The target is the D-alanyl carrier protein from Clostridiaceae. The site in question is a largely helical surface with adjoining loops, where hydrophobic side chains lie among polar and charged ones.

Target sequence: MEEKVLSILEDICGTDEIKNDMDIDLFENGLLDSLGVIELIVDIEDNFNIKLEPTEVKREDISTPRKVIEYLSKRT

Starting minibinder, 77 residues: SRARFERRLSQLEEVFGEKFAEQILEHYAEHGGRPITEEELEAFLEKNMPGITPENEPEIFNLMLDNFNELLEVAEQ

Computed backbone of the complex, before any changes:
Amino acid sequence: MEEKVLSILEDICGTDEIKNDMDIDLFENGLLDSLGVIELIVDIEDNFNIKLEPTEVKREDISTPRKVIEYLSKRT
Amino acid sequence: SRARFERRLSQLEEVFGEKFAEQILEHYAEHGGRPITEEELEAFLEKNMPGITPENEPEIFNLMLDNFNELLEVAEQ
């Protein structure tokens, strides 16, 4: 799970530095925007069959690579 | 391009539903690339997703607004 999630984030954010800074704020650093959030929701559903409802996913819950992994681990 | 537009439209349909995707197409057909206003999006949501307002769900409202307008820009390219 963790390695695949990091790979998804690297593809969406266009960087390979995600693995080197698990606490980087993806929104504040311009790595993730509104389109990126949609891509993340779609890719997670496709790869893990975990349905992420936009009304339940708060920006603060997915603002770093670590938080994304933690959020998903609670929903498996 | 047309392929990029279709892919992103499909993504938005998956996340926000068929009515939202249809509204983007109708808006573009009628108004071209003119950004949807907050008032226009509120009117759409009142009919189709009445629990979502800029006051009640500001994060989702802005996500929908941003993605609506970004797709209009893709359509203009």
């Amino acid at each position: 799970m963790e390695e695949k999630v990091l790979s998804i984030l690297e593809d969406i954010c266009g960087t390979d530095e995600i693995k080197n800074d698990m606490d980087i704020d993806l929104f504040e650093n311009g790595l993730l925007d509104s389109l990126g959030v949609i891509e993340l929701i779609v890719d997670i559903e496709d790869n893990f069959n975990i349905k992420l409802e936009p009304t339940e996913v708060k920006r603060e819950d997915i603002s770093t690579p670590r938080k994304v992994i933690e959020y998903l681990s609670k929903r498996t | 391009s047309r392929a990029r537009f279709e892919r992103r439209l499909s993504q938005l349909e998956e996340v926000f539903g068929e009515k939202f995707a249809e509204q983007i197409l109708e808006h573009y057909a009628e108004h071209g690339g003119r950004p949807i206003t907050e008032e226009e999006l509120e009117a759409f949501l009142e009919k189709n997703m009445p629990g979502i307002t800029p006051e009640n769900e500001p994060e989702i409202f802005n996500l929908m607004l941003d993605n609506f307008n970004e797709l209009l820009e893709v359509a203009e390219q």

Binder helix 1 lies along target L35, I38, E39 and V42 and reaches E45, D46 and P54. Binder helix 4 meets target D33, S34, L35, V37 and I38, along with the loop residues P54 and T55. All effects on binding are estimated from computed structures, and none has been tested by experiment. Each variant makes one or two swaps in the incumbent, the best binder up to that point.

How does Q11W, in helix 1, affect binding?

Result: Q11W is predicted to impair binding. The glutamine rests against target V42, whereas the tryptophan variant cannot be placed reliably on the target. The large ring may be hard to accommodate, but there are no trustworthy contacts to confirm this. The starting design remains the incumbent.

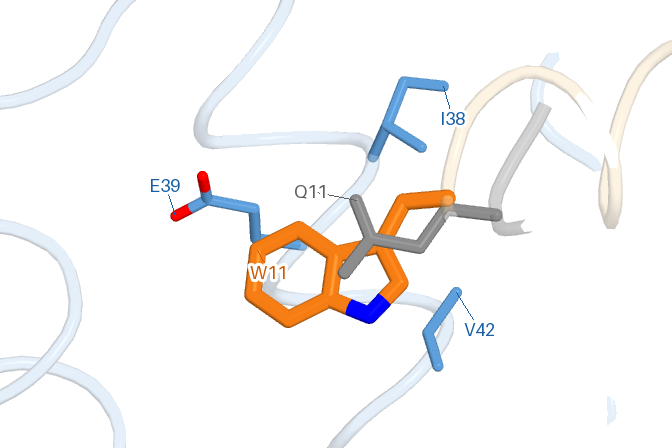
Q11W is shown with the old side chain in gray, the new one in orange, and target I38, E39 and V42 in blue. In every panel, a dashed line is a polar contact in that particular model; the description keeps to bonds found in a majority of the models.

What follows from L63K, in helix 4?

Result: The swap is predicted to impair binding and is dropped. Leucine sits against target S34, V37 and I38, and with lysine the binding arrangement becomes uncertain. A likely reason is the cost of burying a charge on a mostly nonpolar patch.

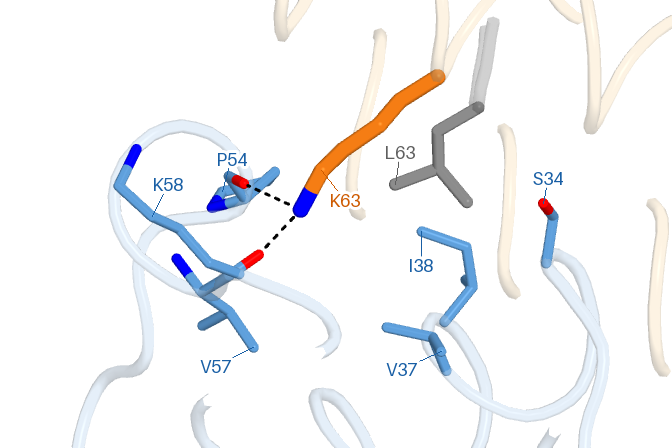
L63K is shown near target S34, V37, I38 and P54.

What does E59I do in helix 4?

Result: E59I is predicted to impair binding, so the incumbent stands. The glutamate only grazes target V57, K58 and R59, yet isoleucine leaves no dependable model of the complex. The acid may offer a loose attraction to the two basic residues.

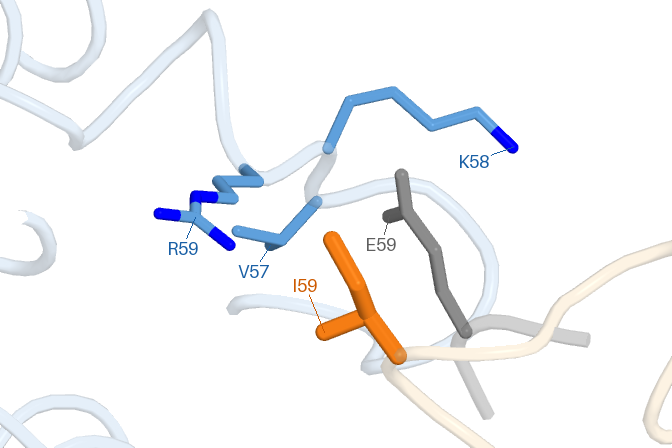
E59I appears beside target V57, K58 and R59.

How does E14R, in helix 1, fare?

Result: E14R is predicted to improve binding greatly. The glutamate touches target V42 but holds a negative charge close to target E45 and D46. Arginine forms salt bridges with both acids and adds a backbone hydrogen bond with target K51. Replacing repulsion with attraction probably explains the gain, and this variant becomes the incumbent.

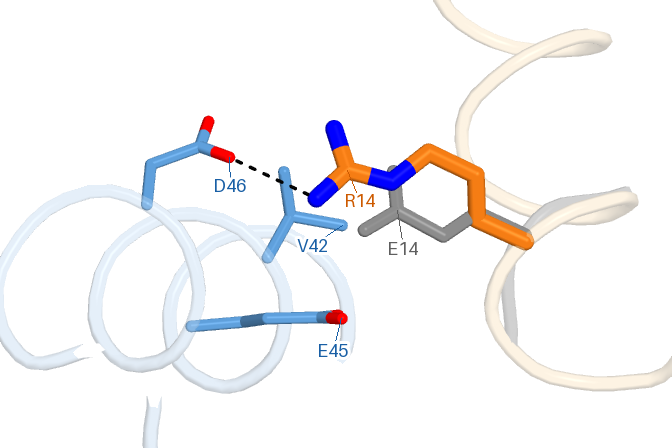
E14R is drawn with target V42, E45 and D46.

What is the effect of R8H, in helix 1?

Result: Predicted binding is about the same, and the swap is not kept. In the incumbent, R8 only brushes target L35 and E39, while histidine settles against L35. Elsewhere, binder R14 gains contact with target V42, and binder N67 shifts its packing from target L35 to S34, with no clear net benefit.

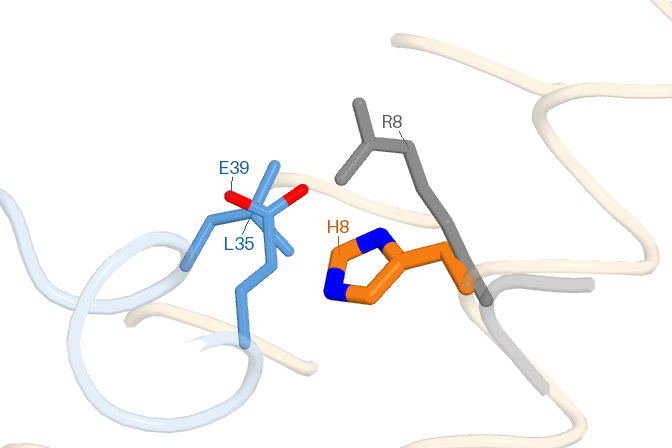
R8H is shown beside target L35 and E39.

How does the binder respond to L63F, in helix 4?

Result: L63F is predicted to impair binding, so leucine stays. Phenylalanine meets the same target residues, S34, V37 and I38, and binder R14 and N67 even gain some packing. The contacts do not explain the loss, though a flat, rigid ring may fit this patch less well than branched leucine.

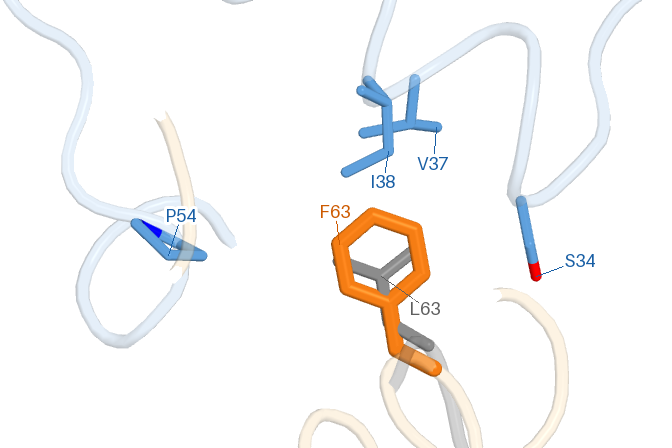
L63F appears with target S34, V37, I38 and P54.

What happens when I60E and D66S are combined in helix 4?

Result: The pair is predicted to impair binding and is set aside. Glutamate keeps isoleucine's contacts with target P54 and T55 but brings a charge to them, while serine loses aspartate's hydrogen bond to target S34. Among other shifts, binder R7 gains a salt bridge to target E39, and binder R14 loses its bond with target K51. Either swap could be responsible.

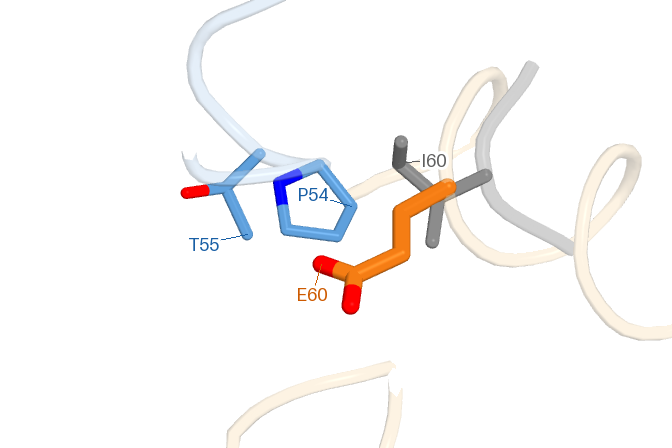
I60E is drawn against target P54 and T55.

What does Q11Y do in helix 1?

Result: Q11Y is predicted to impair binding, and glutamine is retained. Tyrosine reaches target E39 as well as V42, and binder R7 pairs with that same glutamate, but the backbone hydrogen bond between binder R14 and target K51 disappears. Taken with Q11W, this suggests that position 11 is poorly suited to large aromatic rings.

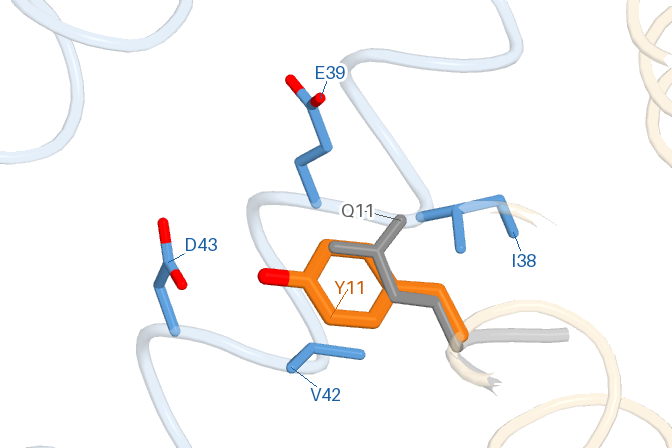
Q11Y is shown among target I38, E39, V42 and D43.

How does R14Y, in helix 1, compare with the incumbent?

Result: Tyrosine here is predicted to impair binding, so arginine stays. The new side chain lies against target E45 and hydrogen bonds to it, but the salt bridges to target E45 and D46 and the bond with K51 are gone. A neutral hydroxyl seems a weaker partner for this acidic pair.

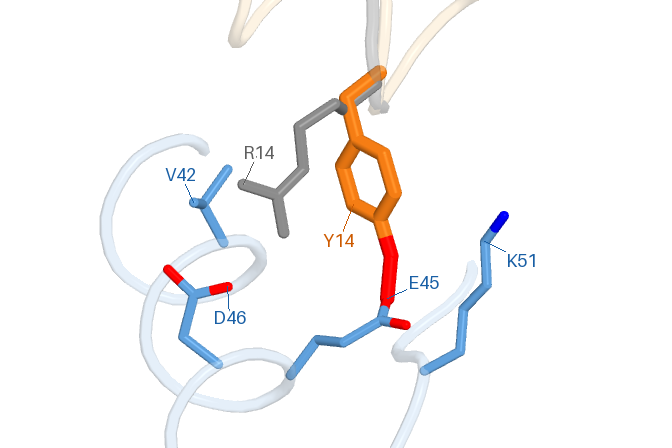
R14Y appears near target V42, E45, D46 and K51.

What about R14W at the same position?

Result: R14W is predicted to impair binding severely and is discarded. Arginine engages target E45 and D46, whereas the tryptophan variant finds no convincing placement. Losing the charge while adding a bulky ring beside the acids is a plausible cause.

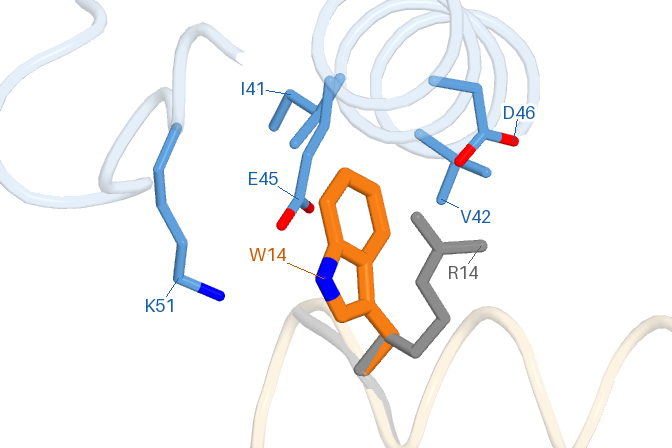
R14W, laid onto the earlier design's pose, is shown with target V42, E45, D46 and K51.

How does I60W, in helix 4, affect binding?

Result: This swap is predicted to impair binding, leaving the incumbent in place. Isoleucine and tryptophan both lie against target P54 and T55, so the contacts offer no clear explanation. The larger side chain gains no new partner.

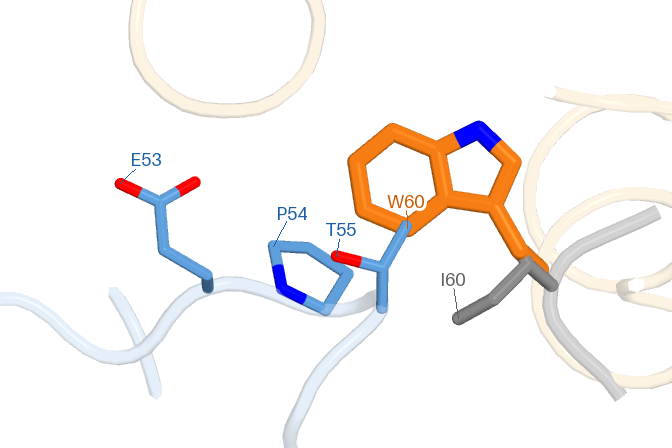
I60W is drawn beside target E53, P54 and T55.

What follows from N67S, in helix 4?

Result: N67S is predicted to improve binding and joins E14R in the incumbent. Asparagine hydrogen bonds to the backbone of target S34 and touches L35, while serine simply rests on S34. Binder Q11, L12 and E59 gain contact with target E39, L35 and K58, respectively. Meanwhile, binder R14 and D66 lose hydrogen bonds, and binder V15 leaves target I41. The smaller residue may let the helices settle in a way that outweighs these losses.

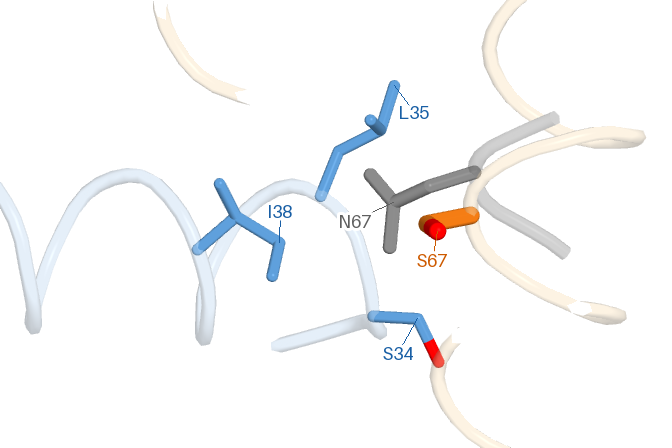
N67S is shown with target S34, L35 and I38.

What is the effect of F16Q, in helix 1?

Result: F16Q is predicted to impair binding sharply, so phenylalanine stays. Its ring covers target I38 and P54, and with glutamine the complex cannot be modelled reliably. A polar amide probably cannot replace that hydrophobic contact between the target's helix and loop.

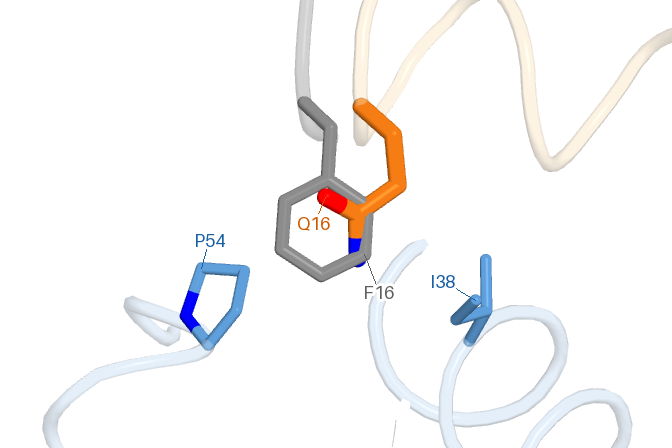
F16Q appears against target I38 and P54.

How does E59Y, in helix 4, fare?

Result: E59Y is predicted to impair binding and is not kept. Glutamate touches target K58, while tyrosine spreads across target V57, K58 and R59, and binder V15 regains target I41. As with E59I, removing an acid near basic residues may cost more than added packing can repay.

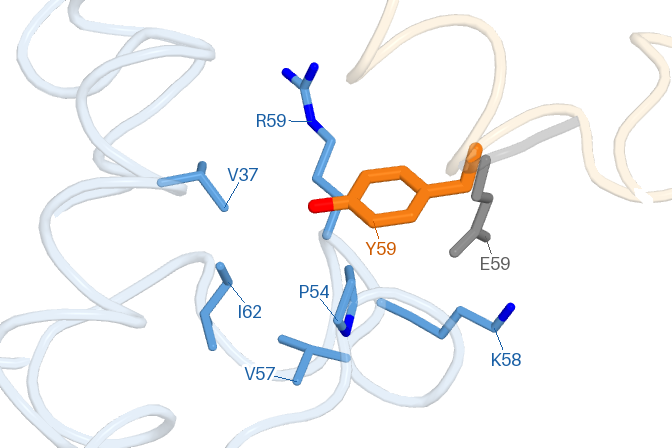
E59Y is drawn with target residues including V57, K58 and R59.

What do R14A in helix 1 and I60Y in helix 4 do together?

Result: The pair is predicted to leave binding essentially unchanged, and the incumbent holds. Alanine gives up the salt bridges to target E45 and D46 and scarcely reaches V42. Tyrosine keeps isoleucine's contacts with target P54 and T55, while binder V15 and E57 pick up target I41 and T55, respectively. Gains may offset losses, or much of arginine's benefit may come from removing the original glutamate. This variant cannot separate the two readings.

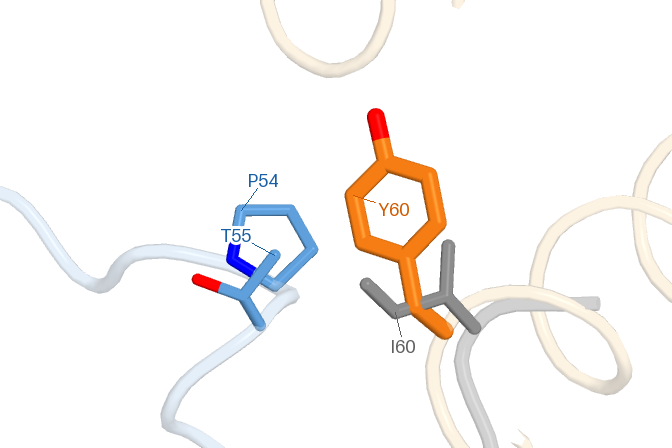
I60Y is shown next to target P54 and T55.

What happens with L12H in helix 1 plus E59L in helix 4?

Result: Together they are predicted to impair binding greatly, and both are dropped. Histidine keeps leucine's contact with target I38 but loses L35, and position 59 still touches target K58, now without a negative charge. Binder V15 shifts from target P54 to I41. Added polarity at a hydrophobic contact and the loss of the acid could both contribute.

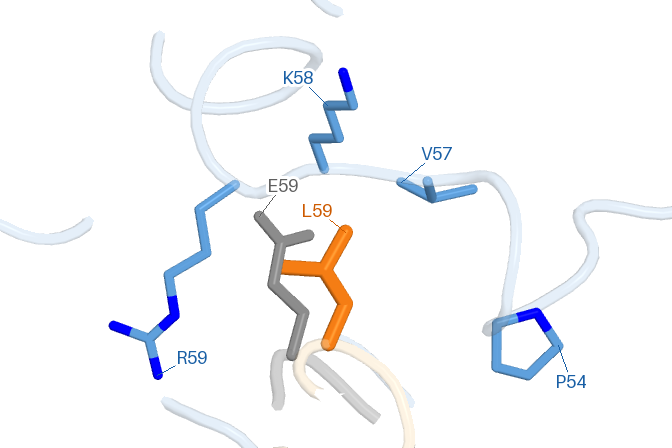
E59L appears near target P54, V57, K58 and R59.

How does pairing R8H in helix 1 with I60A in helix 4 affect binding?

Result: The combination is predicted to improve binding and becomes the incumbent. Histidine lies against target L35 and E39, giving up arginine's salt bridge to E39, and alanine still meets target P54 and T55. Binder E57 gains target T55, while binder L12 loses target L35. Alanine may let the target loop approach more closely. R8H alone makes little difference before N67S is present, which hints at a role for I60A without isolating it.

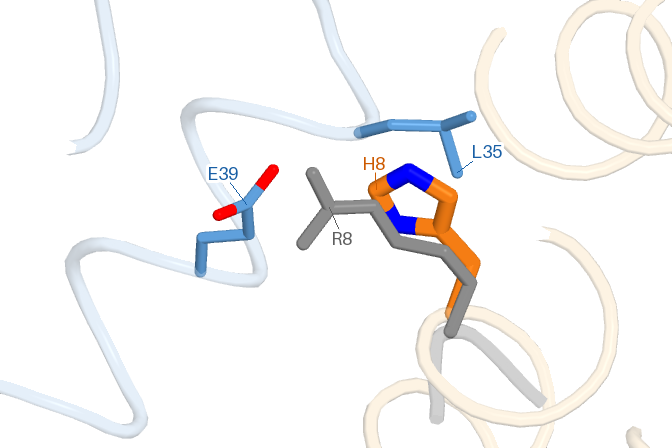
R8H is drawn with target L35 and E39.

What comes of E57K, in a binder loop, together with E70R in helix 4?

Result: Predicted binding hardly changes, so neither swap is kept. Position 57 touches target T55 either way. Arginine at 70 replaces repulsion from target D33 with a salt bridge and still touches L35, but loses glutamate's hydrogen bonds to the backbone of target S34 and L35. Binder S67 trades packing against target S34 for a backbone hydrogen bond. These changes may roughly cancel.

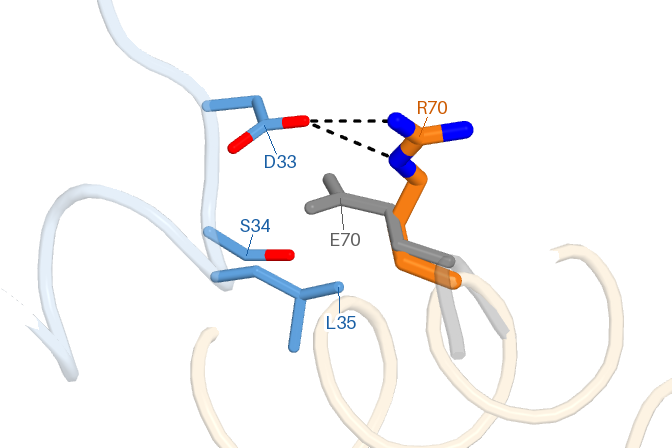
E70R is shown beside target D33, S34 and L35.

The best design overall carries R8H, E14R, I60A and N67S. Its interface is modelled with confidence, and it is predicted to bind far better than the start.

Final sequence: SRARFERHLSQLERVFGEKFAEQILEHYAEHGGRPITEEELEAFLEKNMPGITPENEPEAFNLMLDSFNELLEVAEQ

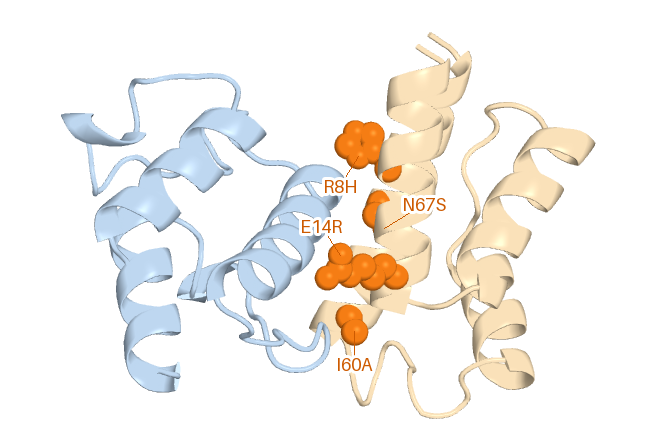
The whole final complex is shown with the target in pale blue, the binder in pale orange, and the side chains that differ from the start as orange spheres.

The predictions favor a hydrophobic center in which binder L12, V15, F16 and L63 gather around target I38 and extend to V37 and P54. Position 16 does better with phenylalanine than with glutamine, and position 63 prefers leucine to lysine or phenylalanine.

Around that center, the predictions favor compatible charges. Arginine at binder position 14 suits target E45 and D46, although alanine is tolerated alongside I60Y. Glutamate at binder position 59 suits the region of target K58 and R59, and binder R7 pairs with target E39. Binder E70 hydrogen bonds to the backbone of target S34 and L35, which may compensate for its closeness to D33.

Modest side chains are favored elsewhere on the binder: glutamine at 11, serine at 67 and, together with histidine at 8, alanine at 60. The predictions argue against an acid at 14, large aromatics at 11 or 14, tryptophan at 60 and hydrophobic replacements at 59, even where a larger residue touches more of the target.